# Substitutions in an antibody Fv modelled against FtsK

## The starting interface

The starting design was an antibody Fv placed against a largely helical surface of the DNA translocase FtsK from Pseudomonadota. All structures and changes in binding described here were computed, and none was measured.

Target sequence: MAGELCIAWVKGWKEWHEQQAAAGDEDPLYAQVEAFVIEQQKVTISSVQRQFKIGYNRAARLVELLETKGVVSAMDSEGGRTVLRPRGTEGEKS

Starting design: VH: QVQLVQSGAEVKKPGASVKVSCKAFGYTFTYANSHWVRQAPGQGLEWVGWIYNYNGKTNYAQKFQGRVTMTRDTSISTAYMELSRLRSDDTAVYYCARQYIYDGNLDIWGQGTMVTVSS VL: DIQMTQSPSSVSASVGDRVTIACRASESIDEFLNWYQQRPGKAPQLLIYAADTLASGVPSRFSGSGSGTDFTLTINSLQPEDFATYYCQQDDTPSSTFGGGTKLEIK

Backbone model:
Amino acid sequence: MAGELCIAWVKGWKEWHEQQAAAGDEDPLYAQVEAFVIEQQKVTISSVQRQFKIGYNRAARLVELLETKGVVSAMDSEGGRTVLRPRGTEGEKS
Amino acid sequence: QVQLVQSGAEVKKPGASVKVSCKAFGYTFTYANSHWVRQAPGQGLEWVGWIYNYNGKTNYAQKFQGRVTMTRDTSISTAYMELSRLRSDDTAVYYCARQYIYDGNLDIWGQGTMVTVSS
Amino acid sequence: DIQMTQSPSSVSASVGDRVTIACRASESIDEFLNWYQQRPGKAPQLLIYAADTLASGVPSRFSGSGSGTDFTLTINSLQPEDFATYYCQQDDTPSSTFGGGTKLEIK
Repeated sequence: MAGELCIAWVKGWKEWHEQQAAAGDEDPLYAQVEAFVIEQQKVTISSVQRQFKIGYNRAARLVELLETKGVVSAMDSEGGRTVLRPRGTEGEKS
Repeated sequence: QVQLVQSGAEVKKPGASVKVSCKAFGYTFTYANSHWVRQAPGQGLEWVGWIYNYNGKTNYAQKFQGRVTMTRDTSISTAYMELSRLRSDDTAVYYCARQYIYDGNLDIWGQGTMVTVSS
Repeated sequence: DIQMTQSPSSVSASVGDRVTIACRASESIDEFLNWYQQRPGKAPQLLIYAADTLASGVPSRFSGSGSGTDFTLTINSLQPEDFATYYCQQDDTPSSTFGGGTKLEIK
């Protein structure tokens, strides 16, 4: 199980996220998820789940945030989304 | 301390409705989904649905579509589940459980609310 | 919907025994599986998440393994407080699903 340091880090992490969500800040995985989706040029909640080993709801919220930031389209009638950013800036940050 | 406190036991007639409440303490209510899970006497856990406390988006198990309504009041950190057109096989303990927004698991559970439906 | 099947439905064991409980998903859920412990008359408690990661405060005698469709919960050196019912639950899809439970009883 988590040691003393891990326990304190997890407690501080939850408090930090609560504070950031109240201030309108984003999931700490967002930048990595954005980079992944731009590289793949495909996006599904499932693909984010598998790549980052996170549950459905967290992945869904990250995909919604991608939409809000204009990285992916709104969901179409078949449940799909289009990636709206081209590859081309990934090499410095991947 | 982090906890969920549910409303008290209910006894209902078939055809009635019941509304169970779940008040959150010790964490920011909007950083979570509230899940509802029921357990009939002597039986296993059955997922009913979730509500995202921040924006009110819901997802219900297909078995309960059309009979369940989940709502929340963020000003008092309280989630609600209403089940209508009750039947005797709705007799169960109804639990609420927290899913923190960065997790997929249910890490905090309420004490449960017994709902008995009898003619 | 993804069906979760637990086996056995019950098991009798003695303090100190090693017990293994199985959970099978009707389709792959990768590692998106959680285990819960429910003692008689109590609410469930999170035990393991992401198939193999112990929740905070859970003793190291508990372990989880598996991915895809087949998962196991193992209790090494069973203690008196471990006699409870255990449930698996998938969180791979928007609609969550629980297994039927495995009741662990004193022999």

Numbering is sequential along each chain, and binder residues are marked VH or VL. VH W50 and Q99 met target N57, VH N33 and Y52 met target R61, and VH K57 formed a salt bridge with target E64. VH Y102 lay against a patch that included target R58. VL D30 and D92 paired with target R50, while VL P94 rested on target Y56.

## The VH loops and the edge of CDR-L1

VH G104->S, in CDR-H3, left predicted binding essentially unchanged. Glycine had no stable contact, and serine only grazed target G55. The pose shifted and VH Y31 lost its packing against target A21. The starting design was retained.

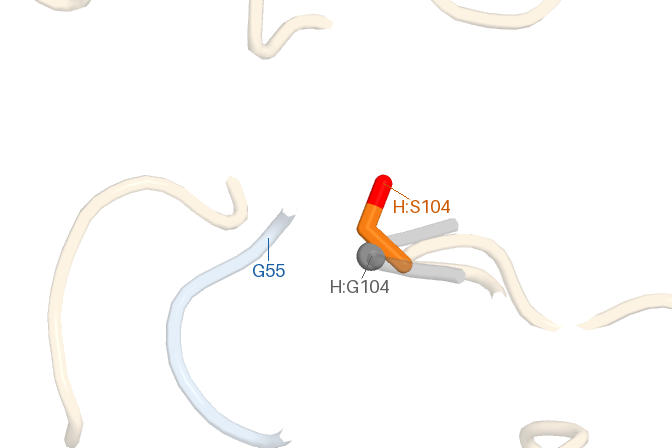
VH G104->S beside target G55, with the old side chain in gray, the new one in orange and the target in blue. The close-ups each come from a single predicted structure, whose polar contacts are dashed; the description keeps to bonds found in a majority of the models.

VH N33->Y, in CDR-H1, was predicted to bind far more tightly. Like asparagine, tyrosine hydrogen-bonded to target R61, but it also packed against target N57, so the gain probably came from combining a polar tip with a broad ring. The pose shifted, adding hydrogen bonds between the VH I101 backbone and target R61 and between VH Y102 and the target E26 backbone, while VH Q99 stopped packing against target N57. This candidate became the best design so far.

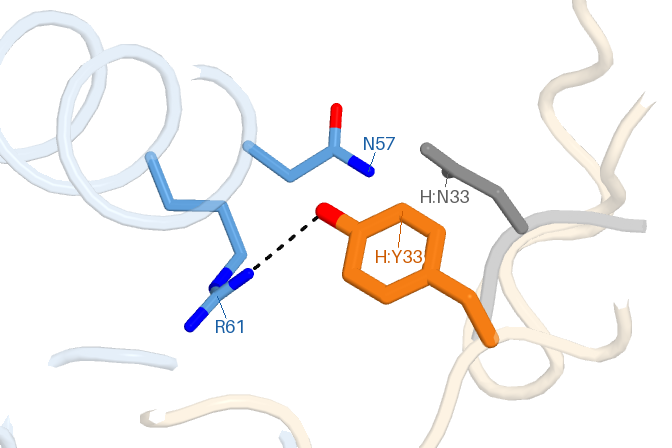
VH N33->Y with target N57 and R61.

On this new background, VH G104->S again had a neutral predicted effect. Serine still only brushed target G55. VH Y54 gained contact with target A23, but VH Y102 lost its hydrogen bonds to target E26 and R58. The substitution was not kept.

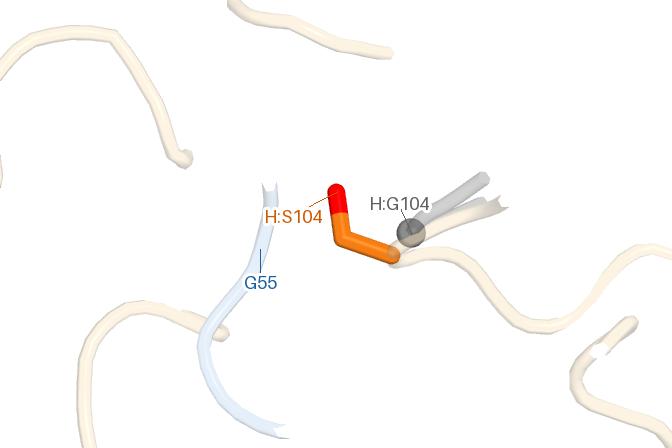
VH G104->S shown with target G55.

The combination VH Y31->R + VH G104->S + VL E31->D was expected to enhance affinity. In CDR-H1, tyrosine had packed against target A21 and hydrogen-bonded to its backbone, whereas arginine found no lasting partner. The serine skimmed target G55, and the shorter acid in CDR-L1 gave up a marginal contact with target K53. These contacts did not explain the gain, and no single substitution could be credited. All three were carried forward.

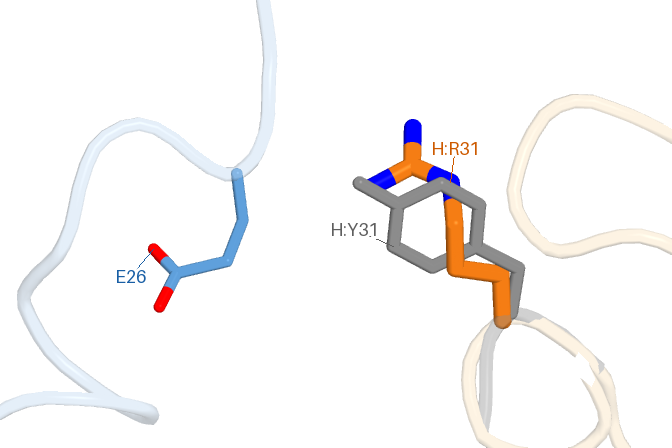
VH Y31->R with target E26, the previous binder overlaid on the new pose.

For VH Q99->D, in CDR-H3, the predicted effect was negative. Glutamine had hydrogen-bonded to target N57, which aspartate hardly reached. Aspartate is shorter and has no amide to donate a hydrogen bond, either of which could account for the loss. Glutamine was retained.

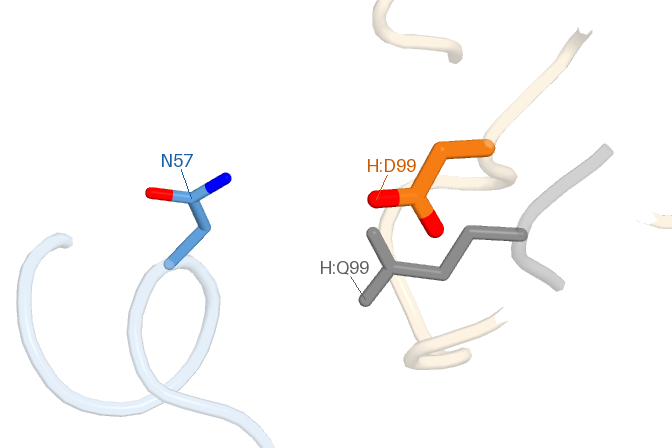
VH Q99->D next to target N57.

## CDR-L3 and target Y56

With VL S96->F, the design was more likely to bind, by the model. Serine had made no consistent contact, whereas phenylalanine lay against target Y56, plausibly adding a useful aromatic surface. The gain came despite lost packing of VH I101 against target R61, VH Y102 against target D27 and VL F32 against target K53. This candidate became the best design so far.

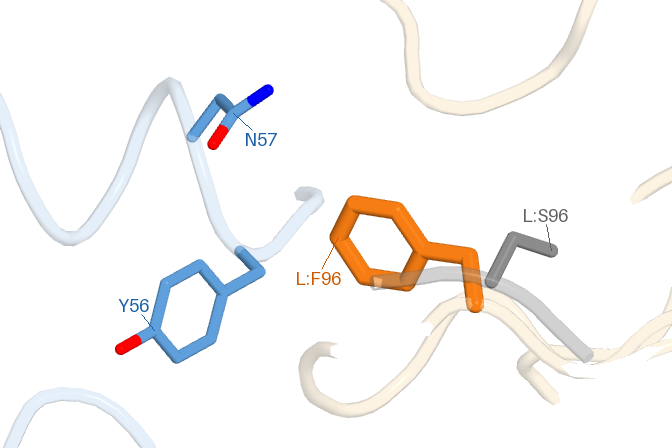
VL S96->F with target Y56 and N57.

## CDR-H2 and the VL loops

VH Y52->K, in CDR-H2, was expected to reduce affinity sharply and was rejected. Tyrosine had packed against target R61 and hydrogen-bonded to the target A22 backbone. Lysine instead formed a salt bridge with target E64, while VH K57 lost its own bridge to that residue. The hydrogen bonds from VH Y33 and the VH I101 backbone to target R61 also disappeared. The new charge pair apparently just replaced an existing one, at the cost of the network around the arginine.

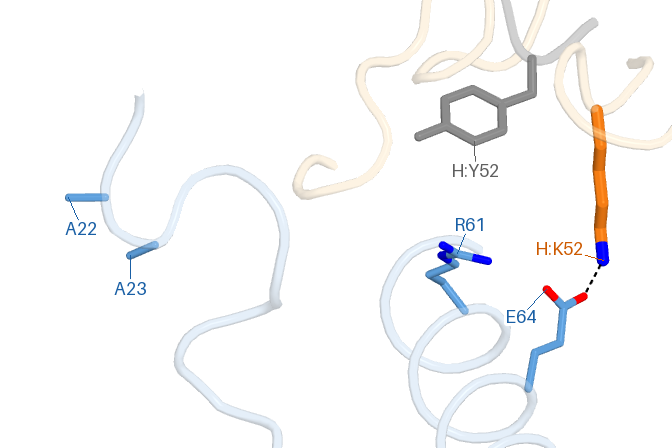
VH Y52->K among target A22, A23, R61 and E64.

The candidate VH K57->R + VL D30->L + VL T93->S was predicted to bind much more weakly and was set aside. Arginine preserved the salt bridge to target E64. In CDR-L1, leucine still lay against target R50 but could not pair with its charge. In CDR-L3, serine kept little of threonine's contact with target Y56, and VL F96 also lost its packing there. Either the lost charge pair or the looser hold on target Y56 may have mattered, but their effects could not be separated.

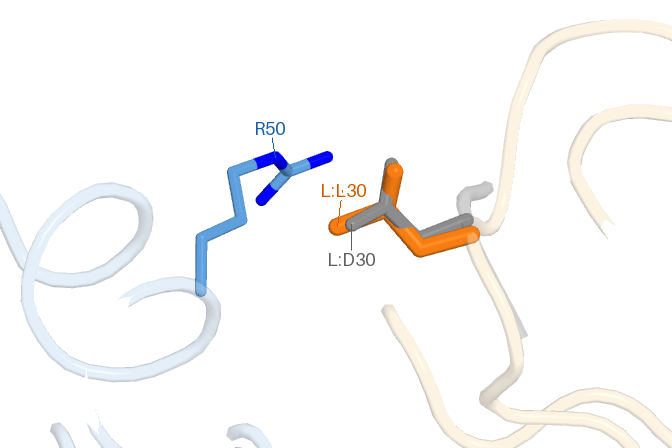
VL D30->L beside target R50.

VH Y52->W + VL S28->L + VL D30->P had a negative predicted effect. Tryptophan maintained the packing against target R61 but lost the hydrogen bond to the target A22 backbone. In CDR-L1, leucine was as peripheral to target R50 as serine had been, and proline touched that arginine without a salt bridge. The missing polar interactions were a plausible cause, and none of the substitutions was kept.

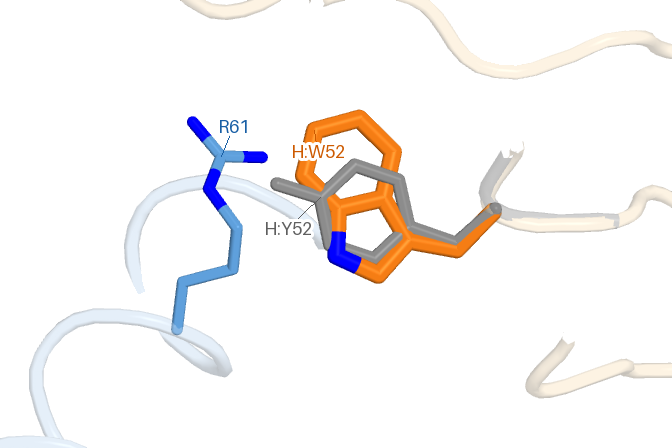
VH Y52->W with target R61, the previous binder superimposed on the new pose.

By the model, VL I29->W in CDR-L1 made the design far less likely to bind. Isoleucine had only grazed target R50, and tryptophan reached target S46. However, VL D92 lost its side-chain hydrogen bond to target Q49 and its salt bridge with target R50, and VL F96 came away from target Y56. The bulky ring seemed to disturb the neighbouring CDR-L3 contacts, which gains in CDR-H3 did not offset. Isoleucine stayed.

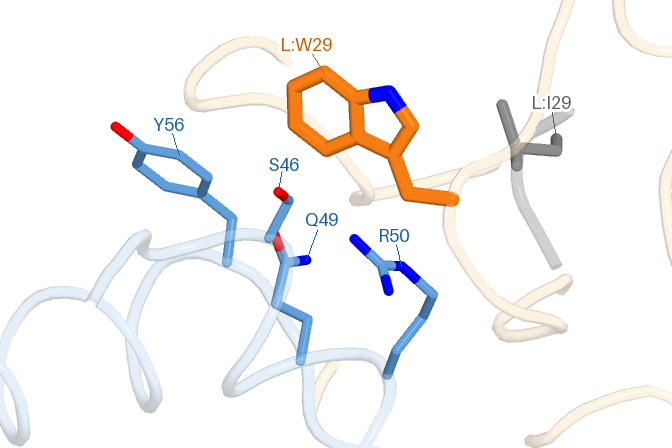
VL I29->W with target S46, Q49, R50 and Y56.

## Around the helix bearing target N57 and R61

VH I101->E, in CDR-H3, was predicted to weaken binding and was dropped. Its backbone hydrogen bond to target R61 persisted, and VH Y102 regained contact with target D27, so the contacts offered no clear explanation. Glutamate formed no salt bridge despite the nearby arginine.

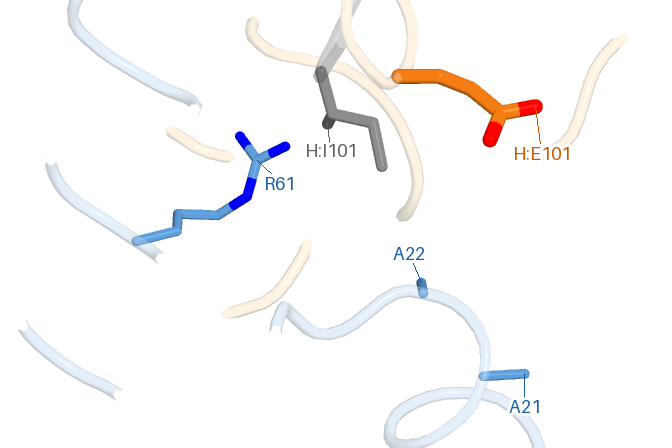
VH I101->E near target A21, A22 and R61.

A large reduction in affinity was expected for VH R31->M + VH Y33->L + VH Y52->V. Methionine packed against target E18, which arginine had only brushed. Leucine kept contact with target N57 but could not hydrogen-bond to target R61, and valine retained neither of tyrosine's contacts with target A22 and R61. VH Y54 picked up target Q19 and A22. Losing both tyrosines' interactions probably outweighed the added packing, and the candidate was discarded.

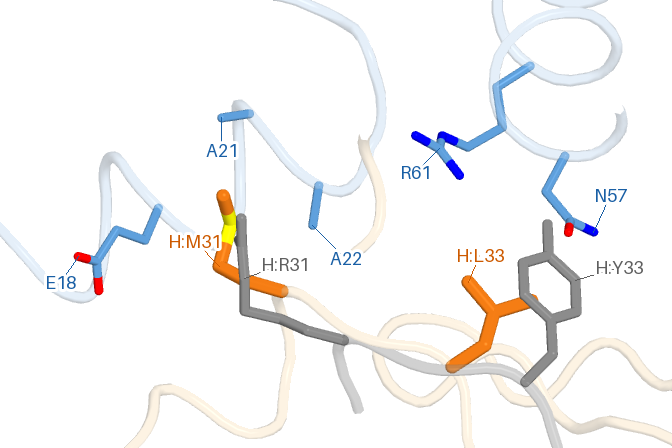
VH R31->M and VH Y33->L with target E18, A21, A22, N57 and R61.

VH Y33->N + VH Y52->I + VL T93->G was less likely to bind than the best design so far, according to the model. Both new VH side chains merely skimmed target N57, and neither engaged target R61, which also lost its bond to the VH I101 backbone. Glycine scarcely met target Y56, and VL F96 lost its packing there, although VH W50 gained some. Smaller side chains appeared to loosen both parts of the interface, and none was carried forward.

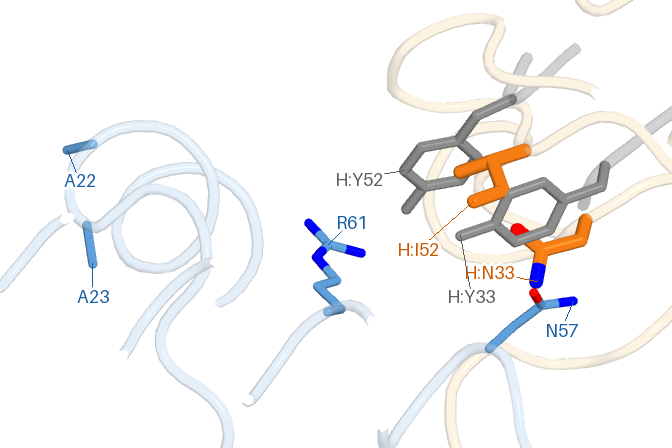
VH Y33->N and VH Y52->I with target A22, A23, N57 and R61.

The predicted effect of VH Y33->W + VL D92->F + VL F96->V was strongly negative. Tryptophan covered target N57 and R61 but lacked tyrosine's hydrogen bond. In CDR-L3, VL F92 lay against target S46, Q49 and R50 and kept the backbone hydrogen bond to target Q49, but aspartate's side-chain hydrogen bond and salt bridge were gone. Valine did not reach target Y56. Extra nonpolar contact seemed a poor exchange for these specific interactions, though no one substitution could be blamed. The candidate was rejected.

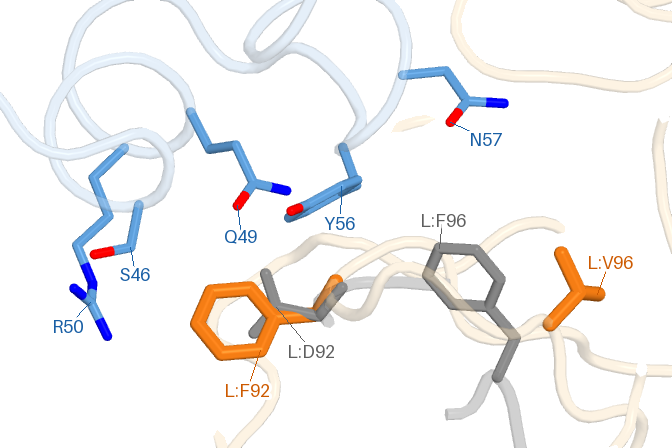
VL D92->F and VL F96->V with target S46, Q49, R50, Y56 and N57.

## VL contacts with target Y56 and R50

VL T93->K, in CDR-L3, made no appreciable difference to predicted binding and was not adopted. Lysine rested on target Y56 as threonine had, presumably through the nonpolar part of its side chain, and VL F32 gained contact with target R50.

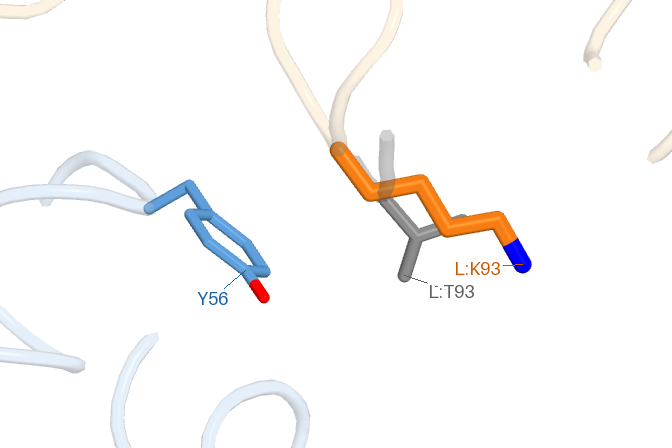
VL T93->K beside target Y56.

Expected affinity was about the same with VL D30->Y, in CDR-L1, so aspartate was retained. Tyrosine packed against target R50 without the salt bridge. Elsewhere, VH R31 gained a hydrogen bond to the target A22 backbone, VH I101 packed against target R61, and VL F32 moved from target Q49 to G55. This salt bridge therefore appeared replaceable, which cautioned against blaming its loss alone for the earlier results with leucine and proline.

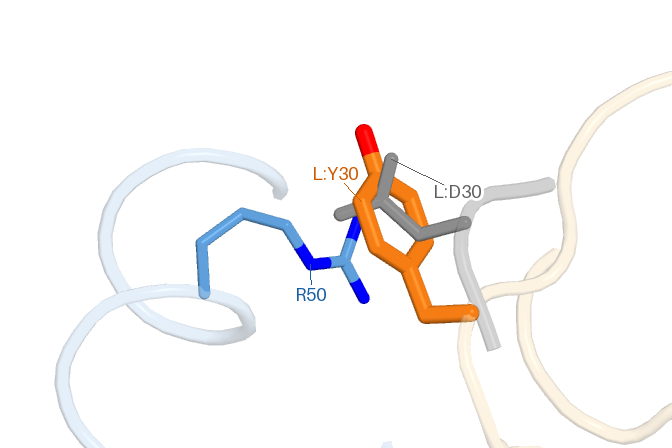
VL D30->Y beside target R50.

## The whole interface

The best design overall carried VH Y31->R + VH N33->Y + VH G104->S + VL E31->D + VL S96->F. It was predicted to bind far more tightly than the starting design, and its interface was modelled with confidence.

Final design: VH: QVQLVQSGAEVKKPGASVKVSCKAFGYTFTRAYSHWVRQAPGQGLEWVGWIYNYNGKTNYAQKFQGRVTMTRDTSISTAYMELSRLRSDDTAVYYCARQYIYDSNLDIWGQGTMVTVSS VL: DIQMTQSPSSVSASVGDRVTIACRASESIDDFLNWYQQRPGKAPQLLIYAADTLASGVPSRFSGSGSGTDFTLTINSLQPEDFATYYCQQDDTPSFTFGGGTKLEIK

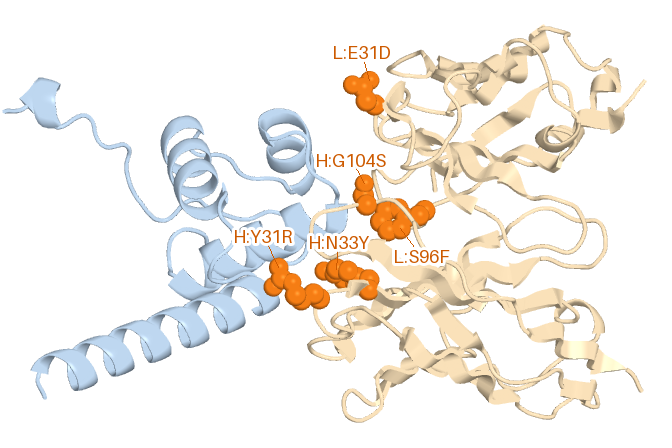
The final complex, with the target in pale blue, the binder in pale orange and the side chains that differ from the start as orange spheres.

Around target N57 and R61, the predictions favored side chains that could both pack and hydrogen-bond, namely tyrosines at VH 33 and VH 52, supported by VH W50 and a glutamine at VH 99. A positive residue at VH 57 paired with target E64, and VH Y102 covered target R58. On the VL side, they favored phenylalanine at VL 96 against target Y56, alongside VL P94 and a side chain able to pack at VL 93, whether threonine or lysine. Aspartate at VL 92 suited target Q49 and R50, although it was never changed alone, while VL 30 accepted either aspartate or tyrosine.

The predictions disfavored lysine at VH 52, aspartate at VH 99, glutamate at VH 101 and a bulky tryptophan at VL 29, as well as combinations that replaced the tyrosines at VH 33 or VH 52. A new salt bridge or extra packing generally did not help predicted binding when it came at the expense of the hydrogen bonds to target R61 or the aromatic contact with target Y56.